Q: What surface does this nanobody cover on its target, an AraC family ligand binding domain-containing protein from Bacillota?

A: Mostly helices, where aromatic and aliphatic side chains lie among polar ones, plus neighbouring loops. All structures and outcomes here are computed, and none is confirmed by experiment.

Q: Take these sequences, numbered sequentially along each chain without an antibody scheme.

Target: MEDAYVLQLRNRNFSDFYLCFCGYAKCEPLHNFGPAVRPNYLIHLILEGKGKYIVDNNRYELEAGQGFLIEPEIQTFYEADKENPWTYLWIGFAGTRAKEYLEEIGLGNGRKTFCCSHLPELKLMLVNILKRNTYSLENEFLRQSFLYSLVP

Starting nanobody, the current lead: QVQLVESGGGLVQAGGSLRLSCAASGYTFSIYFVGWFRQAPGKEREGVAAMSTSNGLTLYADSVKGRFTISRDKGKNTVYLQMDSLKPEDTATYYCAADYLDSSGEFRVQWGQGTQVTVSS

Computed backbone of the complex, before any changes:
């Protein structure tokens, strides 16, 4: 169980690189997801606490300031720590250039975890985006701006 | 406060080129993303191209890929849309837009007033 804020999106004006959904959650101890596969990319950014991430028979123990990548059609599992469960945000995205952009920042093809130095700024942008749950050109533009801010 | 002024529109023959400019003034250092939109008569406004100001990554609508190029002059607060191989269906009013962080900590979008592009067959 998690205490969460979630934005789900429909319809995309651009095929290159677009936001599918995003959210923010403070997880309960041992909150987990998977094993599962997804049709989209998904990045989790850890704001507080810790947990574990399992992909390709590798186990990663992660904490605040780090993030992890879930790639399409690859089975993954993740779980919040029992004593210090993580609070994270997540960004689901897709597009024909998504893989290329991830590779430009050194993610994918074996690298599944990373450190994020601009996490407070990204949190601010996400909170703003979560407030805006209706369709408008302004909201879509802001969502694209947020997504492109993931690439330093 | 951010102000955006477009220029460079006009009448051009199919297959021709135009370059649109978007000049930004005011508190431009808080701009994160700049884009071009267009609206043809009887149609909804749609995104054409956009660029992140921090990393320069670009975004294009499928209908303009390979024909339009968004770019930025770092020495000026000006963003350009180079439009090549123009088609009659590119006829529209073109608008510049930018997001910015206002003094209350909210992200906002500022729009320009638009410039007309007409492509004759």
């Amino acid at each position: 169980m998690e205490d969460a804020y979630v934005l789900q999106l429909r319809n995309r004006n651009f095929s290159d690189f677009y936001l599918c959904f995003c959210g923010y959650a403070k997880c309960e101890p041992l909150h987990n997801f998977g094993p599962a596969v997804r049709p989209n990319y998904l990045i989790h950014l850890i704001l507080e606490g810790k947990g574990k991430y399992i992909v390709d028979n590798n186990r990663y123990e992660l904490e605040a300031g780090q993030g992890f990548l879930i790639e399409p059609e690859i089975q993954t599992f993740y779980e919040a720590d029992k004593e210090n469960p993580w609070t994270y945000l997540w960004i689901g995205f897709a597009g024909t250039r998504a893989k290329e952009y991830l590779e430009e920042i050194g993610l994918g093809n074996g690298r599944k975890t990373f450190c994020c130095s601009h996490l407070p700024e990204l949190k601010l942008m996400l909170v703003n985006i979560l407030k805006r749950n209706t369709y408008s050109l302004e909201n879509e533009f802001l969502r694209q701006s947020f997504l492109y801010s993931l690439v330093p | 406060q951010v102000q955006l002024v477009e220029s460079g529109g006009g009448l051009v023959q199919a297959g021709g080129s135009l370059r649109l400019s978007c000049a930004a003034s005011g508190y431009t250092f808080s701009i994160y993303f700049v884009g071009w939109f267009r609206q043809a008569p009887g149609k909804e406004r749609e995104g054409v191209a956009a660029m992140s100001t921090s990393n320069g990554l670009t975004l294009y609508a499928d209908s303009v890929k390979g024909r339009f190029t968004i770019s930025r002059d770092k020495g000026k607060n000006t963003v350009y849309l180079q439009m090549d191989s123009l088609k009659p269906e590119d006829t529209a009013t073109y608008y510049c837009a930018a997001d910015y962080l206002d003094s209350s900590g909210e992200f906002r979008v500022q729009w320009g007033q638009g410039t007309q592009v007409t492509v004759s067959s």

The first candidate has tyrosine in place of Phe33, isoleucine in place of Thr58 and tyrosine in place of Arg108. Is that a predicted gain, a loss or neutral for binding?

A: A large loss. Originally, Phe33 in CDR1 rests against target Phe141, Gln144, Ser145 and Tyr148, the Thr58 backbone hydrogen-bonds to target Tyr101 and Tyr148, and Arg108 grazes target Leu142. The candidate has no reliable placement, so the cause is unclear.

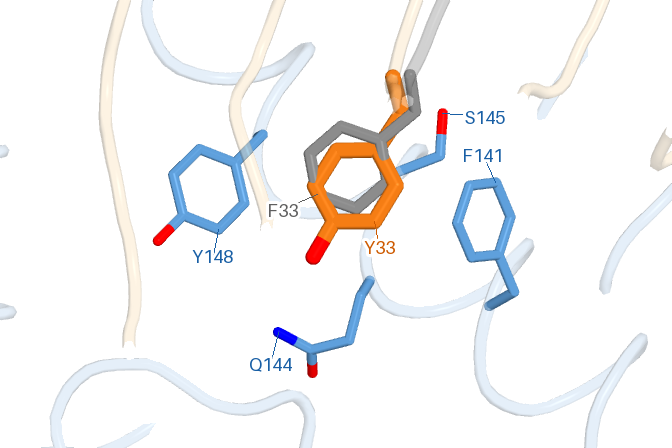
Tyrosine in place of Phe33 beside Phe141 and Tyr148, with the old side chain gray, the new one orange and target residues blue. Each close-up shows one of several predicted models, with close polar atoms joined by dashes; the text counts only contacts that most of the models share.

Q: Would arginine in place of Gly35, with asparagine in place of Glu106, be a predicted upgrade?

A: No, a steep downgrade, with no trustworthy pose. Gly35 in CDR1 lies just beside target Phe141, and Glu106 in CDR3 brushes target Asn128. Arginine may be too bulky there, though neither replacement is isolated.

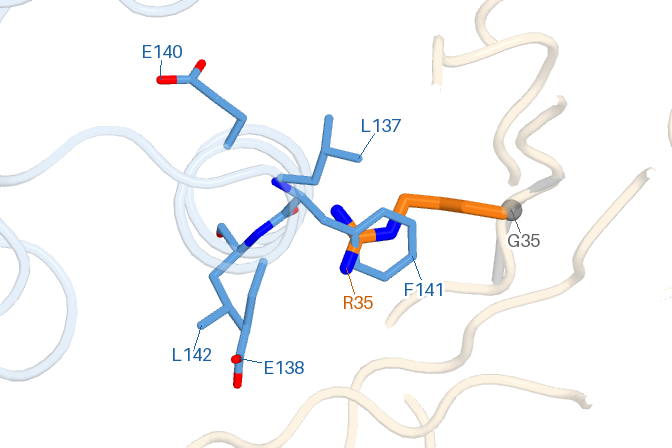
Arginine in place of Gly35, laid onto the earlier pose near target Leu137, Phe141 and Leu142.

Q: Which better describes the prediction for leucine in place of Phe33, isoleucine in place of Leu57 and valine in place of Leu59: stronger or weaker?

A: Neither; it is equivalent. Leu33 keeps phenylalanine's partners. In CDR2, Ile57 adds target Phe17, while Val59 trades target Gln144 for Asp16. These hydrophobic exchanges seem to preserve the packing overall.

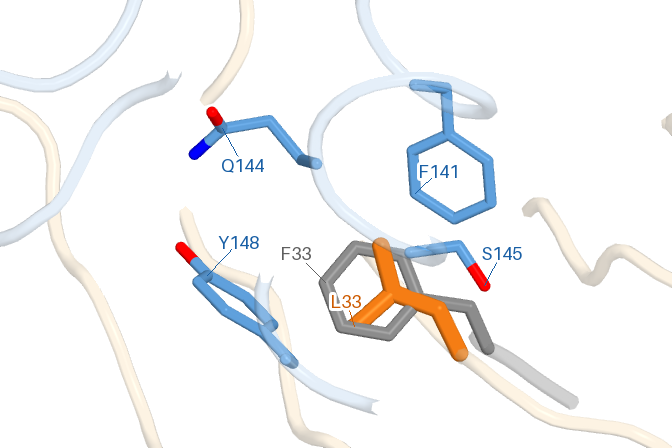
Leucine in place of Phe33, with target Phe141, Gln144, Ser145 and Tyr148.

Q: With lysine in place of Tyr32, is the modelled binder stronger or weaker?

A: Stronger, and it becomes the current lead. This CDR1 tyrosine only skims target Glu121 and Ser145. Lysine lies against target Met125 and forms a salt bridge with Glu121, so its reach and positive charge probably suit this spot.

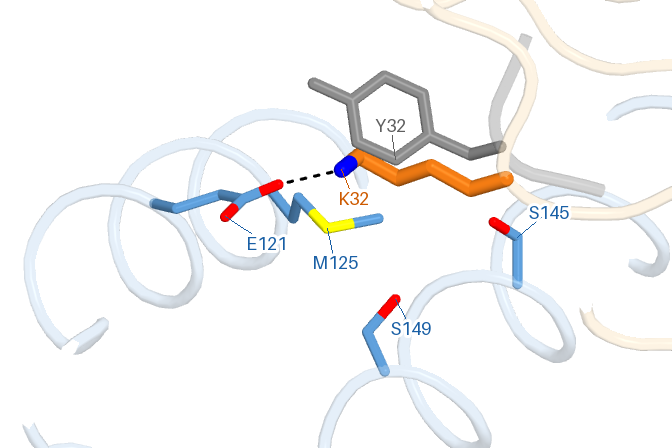
Lysine in place of Tyr32, with target Glu121 and Met125.

Q: Do tyrosine in place of Ser52 and leucine in place of Phe107 help or hurt predicted binding?

A: They hurt. Tyr52 in CDR2 adds target Ser149 to serine's contact with Tyr148. In CDR3, Leu107 gains target Leu142 but gives up Leu124 and Met125, and the Thr58 backbone loses its bond to target Tyr101. Either replacement could be responsible.

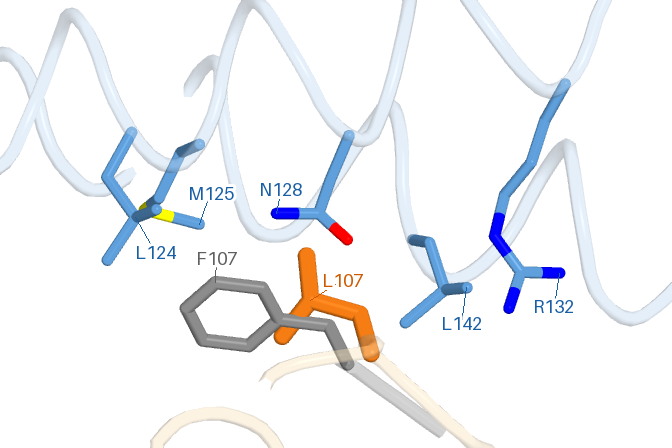
Leucine in place of Phe107, with target Leu124, Met125, Asn128 and Leu142.

Q: How would you label tyrosine in place of Leu59: predicted gain, loss or neutral?

A: A large loss. Leucine fits against target Phe14, Gln144 and Tyr148. With tyrosine, no dependable pose emerges, so contacts cannot explain the result.

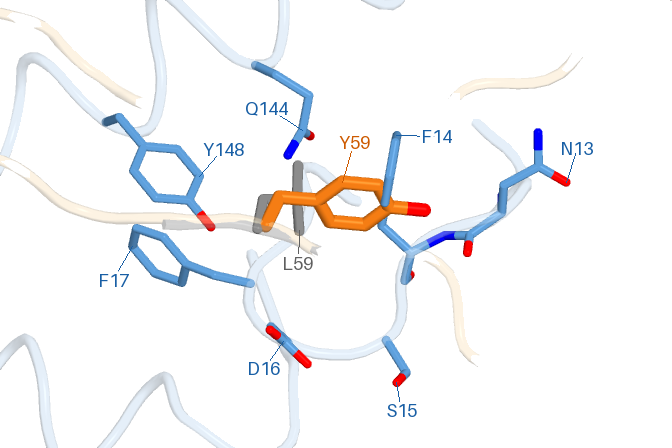
Tyrosine in place of Leu59, laid onto the earlier pose near target Phe14, Gln144 and Tyr148.

Q: Suppose we use methionine in place of Phe33. Is that an expected upgrade?

A: No, a downgrade. Methionine meets the same target residues, but binder Asp62 now approaches the like-charged target Asp16, and binder Asn55 stops packing on target Val151. A flexible chain may support this arrangement less well than the ring.

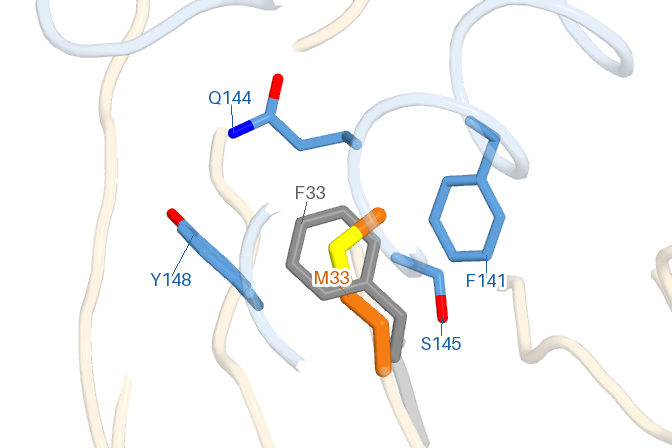
Methionine in place of Phe33, with target Phe141, Gln144, Ser145 and Tyr148.

Q: Is proline in place of Gly35, with serine in place of Gly105, better described as stronger or weaker in the prediction?

A: Much weaker. Pro35 presses on target Phe141, while position 105 in CDR3 goes from grazing target Asn128 to grazing Leu124. Binder Arg45 and Ser52 lose target Leu137 and Tyr148, respectively. Proline may disturb the fit, but serine could contribute.

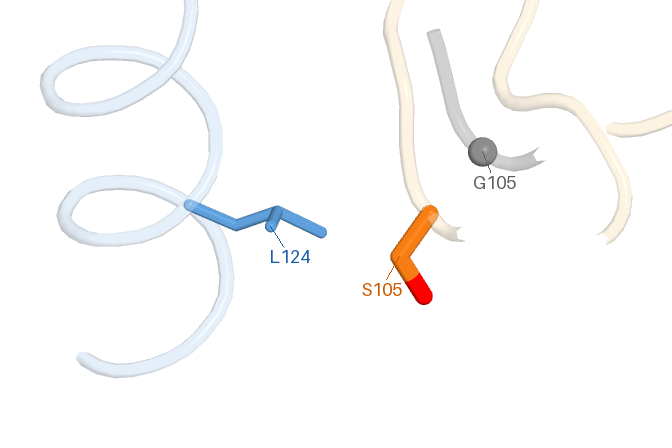
Serine in place of Gly105, with target Leu124.

Q: Is alanine in place of Phe33 predicted to bind more strongly or more weakly than the current lead?

A: Far more weakly. Alanine retains target Phe141 and Ser145 but cannot reach Gln144 or Tyr148. In this setting, removing the ring probably leaves a gap.

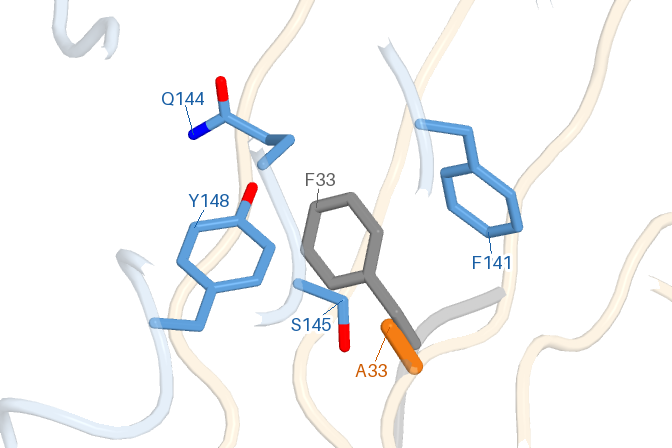
Alanine in place of Phe33, with target Phe141, Gln144, Ser145 and Tyr148.

Q: Does tyrosine in place of Leu59, together with leucine in place of Asp99, help or hurt in the model?

A: It helps, and both enter the current lead. In CDR3, Asp99 hydrogen-bonds to target Ser145, whereas leucine packs against target Phe141 and Leu142. Tyr59 keeps its predecessor's partners and bonds to Ser145 itself. Since tyrosine alone fares badly, Leu99 appears to make it workable, perhaps by freeing that serine and covering hydrophobic surface.

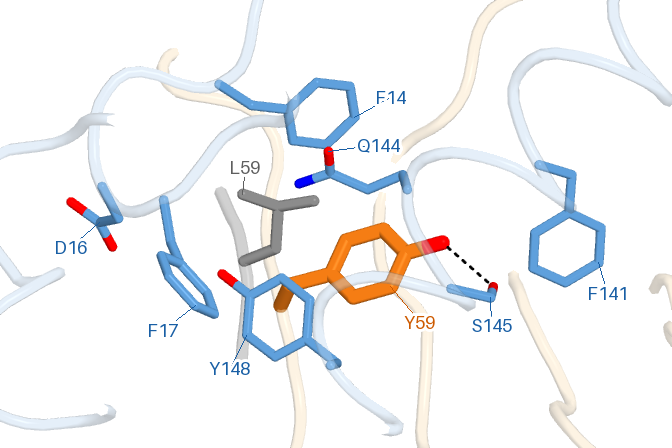
Tyrosine in place of Leu59, with target Phe14, Gln144, Ser145 and Tyr148.

Q: Take leucine in place of Phe33, arginine in place of Leu101 and asparagine in place of Glu106. Predicted gain, loss or neutral?

A: A large loss. Leu33 adds target Gln144, and Arg101 in CDR3 still touches target Leu124. However, Glu106 in the current lead forms salt bridges with target Lys131 and Arg132, which neutral asparagine loses. That is one plausible cause, alongside putting a charge against Leu124.

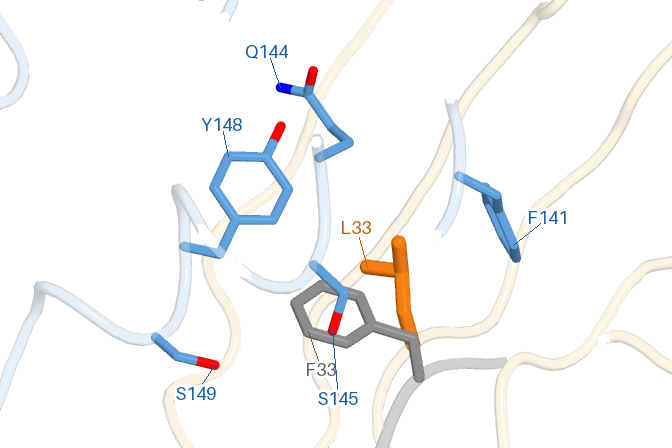
Leucine in place of Phe33, with target Phe141, Ser145 and Tyr148.

Q: Would alanine in place of Phe33, with aspartate in place of Gly105, upgrade predicted binding?

A: No, more of a wash. Ala33 keeps only target Phe141, and Tyr59 loses its bond to target Ser145. Asp105 retains glycine's backbone bond to target Asn128 and adds packing on Leu124. Either aspartate compensates, or the ring matters less alongside Tyr59 and Leu99.

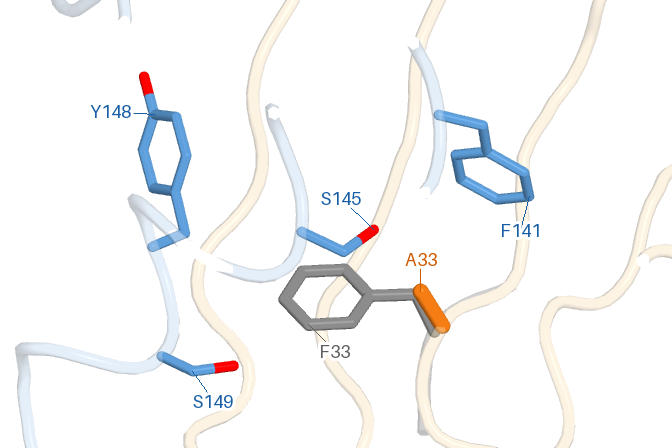
Alanine in place of Phe33, with target Phe141, Ser145 and Tyr148.

Q: Which fits the prediction for leucine in place of Tyr59, glutamine in place of Glu106 and leucine in place of Val109: stronger or weaker?

A: Much weaker. Leu59 loses target Gln144 and Ser145, and Gln106 forfeits the salt bridges. Leu109 in CDR3 keeps target Glu138 and Phe141, adding a backbone bond to Glu138. The losses presumably outweigh that, though their shares are unknown.

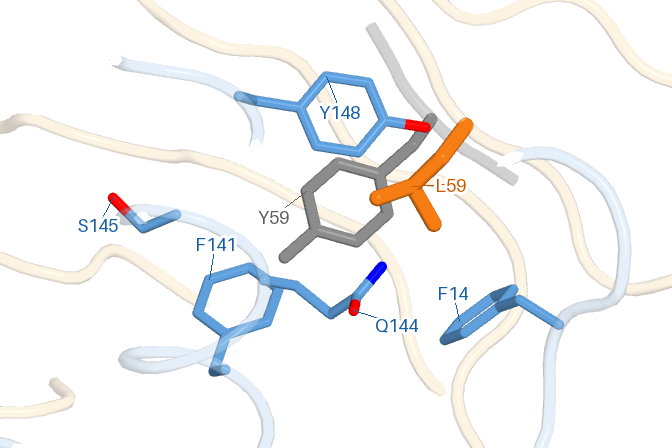
Leucine in place of Tyr59, with target Phe14, Gln144, Ser145 and Tyr148.

Q: With alanine in place of Phe33, isoleucine in place of Ser52 and aspartate in place of Gly105, is predicted binding stronger or weaker?

A: Stronger, and all three join the current lead. Ala33 and Asp105 make the same contacts as in the neutral pairing, so isoleucine makes the difference. Where Ser52 has no stable partner, Ile52 packs against target Ser145 and Tyr148, plausibly filling space the ring vacates.

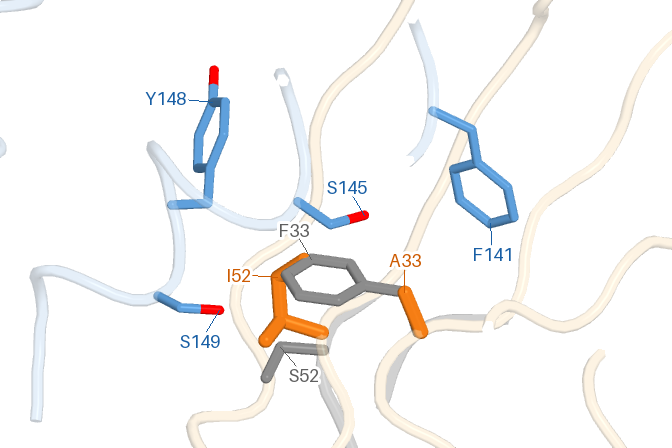
Alanine in place of Phe33 and isoleucine in place of Ser52, with target Phe141, Ser145 and Tyr148.

Q: Does methionine in place of Leu101 help or hurt expected binding?

A: Neither, and leucine stays. Both hydrophobic side chains rest on target Leu124. Binder Asp105 loses its own contact there, at no evident cost.

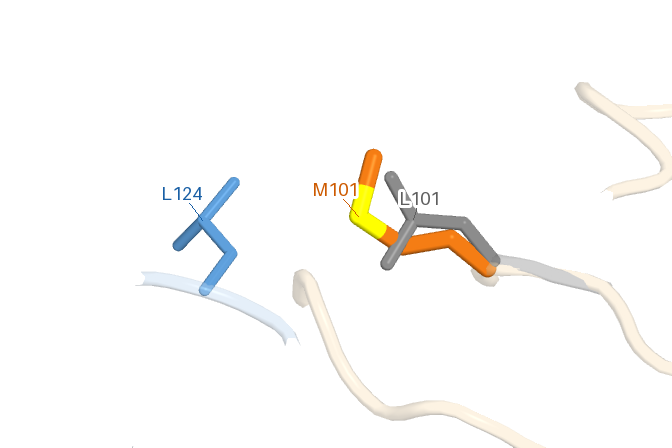
Methionine in place of Leu101, with target Leu124.

Q: What label suits valine in place of Ala50, glutamine in place of Tyr59 and leucine in place of Asp105: predicted gain, loss or neutral?

A: A loss. Val50 in CDR2 makes fuller contact with target Phe141. Gln59 keeps target Phe14 and Tyr148 but exchanges packing on Gln144 for a hydrogen bond, and Leu105 loses target Leu124. Losing the aromatic ring may matter, but it is not isolated.

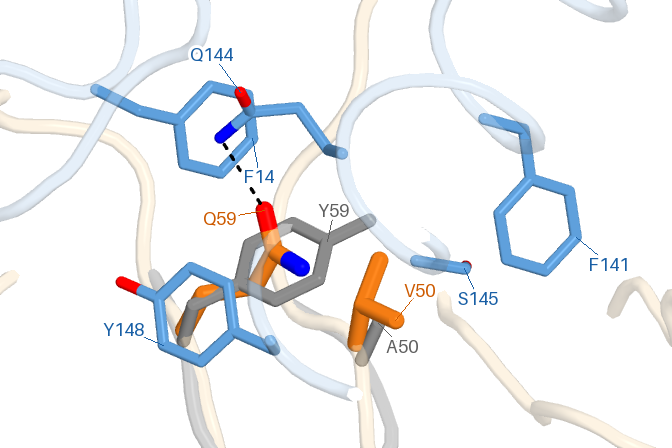
Glutamine in place of Tyr59 and valine in place of Ala50, with target Phe14, Phe141, Gln144 and Tyr148.

Q: Would leucine in place of Gly35 be a modelled upgrade?

A: No, a severe downgrade, although leucine packs on target Phe141, which glycine only grazes. Together with the arginine and proline candidates, this suggests there is little room here for a side chain.

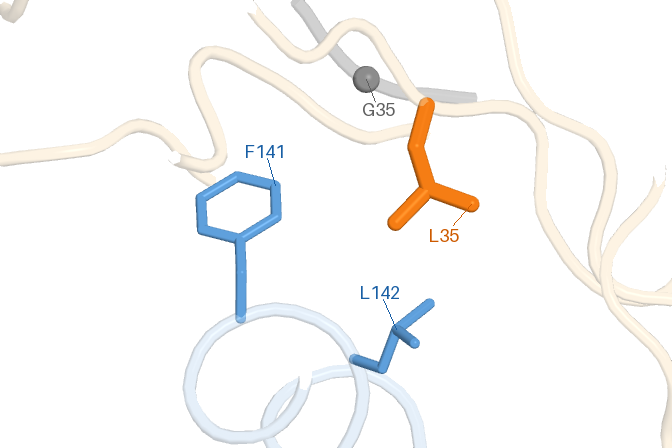
Leucine in place of Gly35, with target Phe141 and Leu142.

Q: Is leucine in place of Phe107 better described as a stronger or a weaker predicted binder?

A: Neither; it is comparable, and phenylalanine stays. Leucine loses target Leu124 but keeps Met125, Leu142 and the backbone bonds to Asn128 and Arg132. Binder Glu106 loses its salt bridge to Arg132. The ring seems dispensable here, which casts some suspicion on Tyr52 in the earlier pairing.

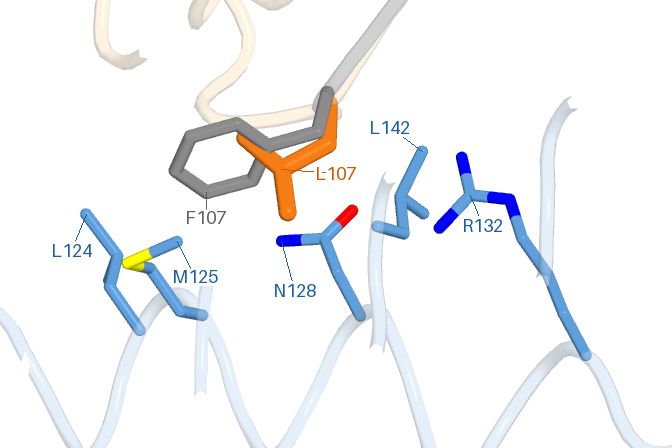
Leucine in place of Phe107, with target Leu124, Met125, Asn128, Arg132 and Leu142.

Q: Which design comes out best overall?

A: The one carrying Lys32, Ala33, Ile52, Tyr59, Leu99 and Asp105. It is predicted to bind far better than the start, with a confidently modelled interface.

Its sequence is: QVQLVESGGGLVQAGGSLRLSCAASGYTFSIKAVGWFRQAPGKEREGVAAMITSNGLTYYADSVKGRFTISRDKGKNTVYLQMDSLKPEDTATYYCAALYLDSSDEFRVQWGQGTQVTVSS

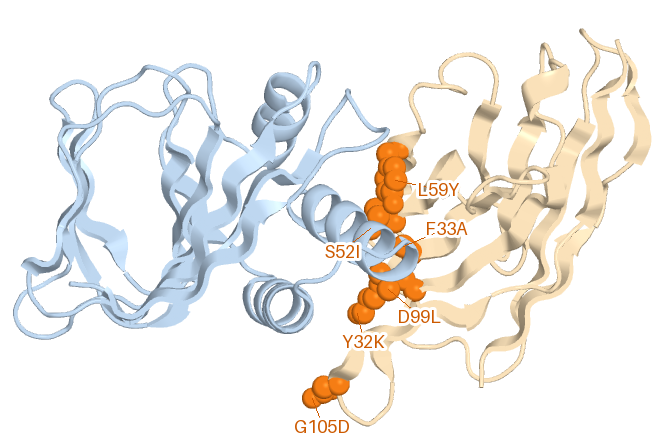
The final complex, with the target pale blue, the binder pale orange and side chains that differ from the start as orange spheres.

Q: What does this target want from a binder?

A: The predictions favor hydrophobic cover along the helix bearing target Phe141, Leu142, Ser145 and Tyr148. The binder supplies it with Leu99, Ile52 alongside a small Ala33, and Leu57 and Tyr59, while framework Phe37 and Trp111 cover target Leu137. Near target Leu124 and Met125, leucine or methionine suits binder position 101, and phenylalanine or leucine suits 107.

They also favor complementary charges: binder Glu106 faces target Lys131 and Arg132, and binder Lys65 faces target Asp16. Lys32 is favored when introduced, though its salt bridge does not feature in the final interface.

The predictions argue against enlarging Gly35 and, less directly, against neutralizing Glu106. Context matters too: avoid Tyr59 while Asp99 remains, and avoid shrinking Phe33 unless other side chains cover that part of the helix.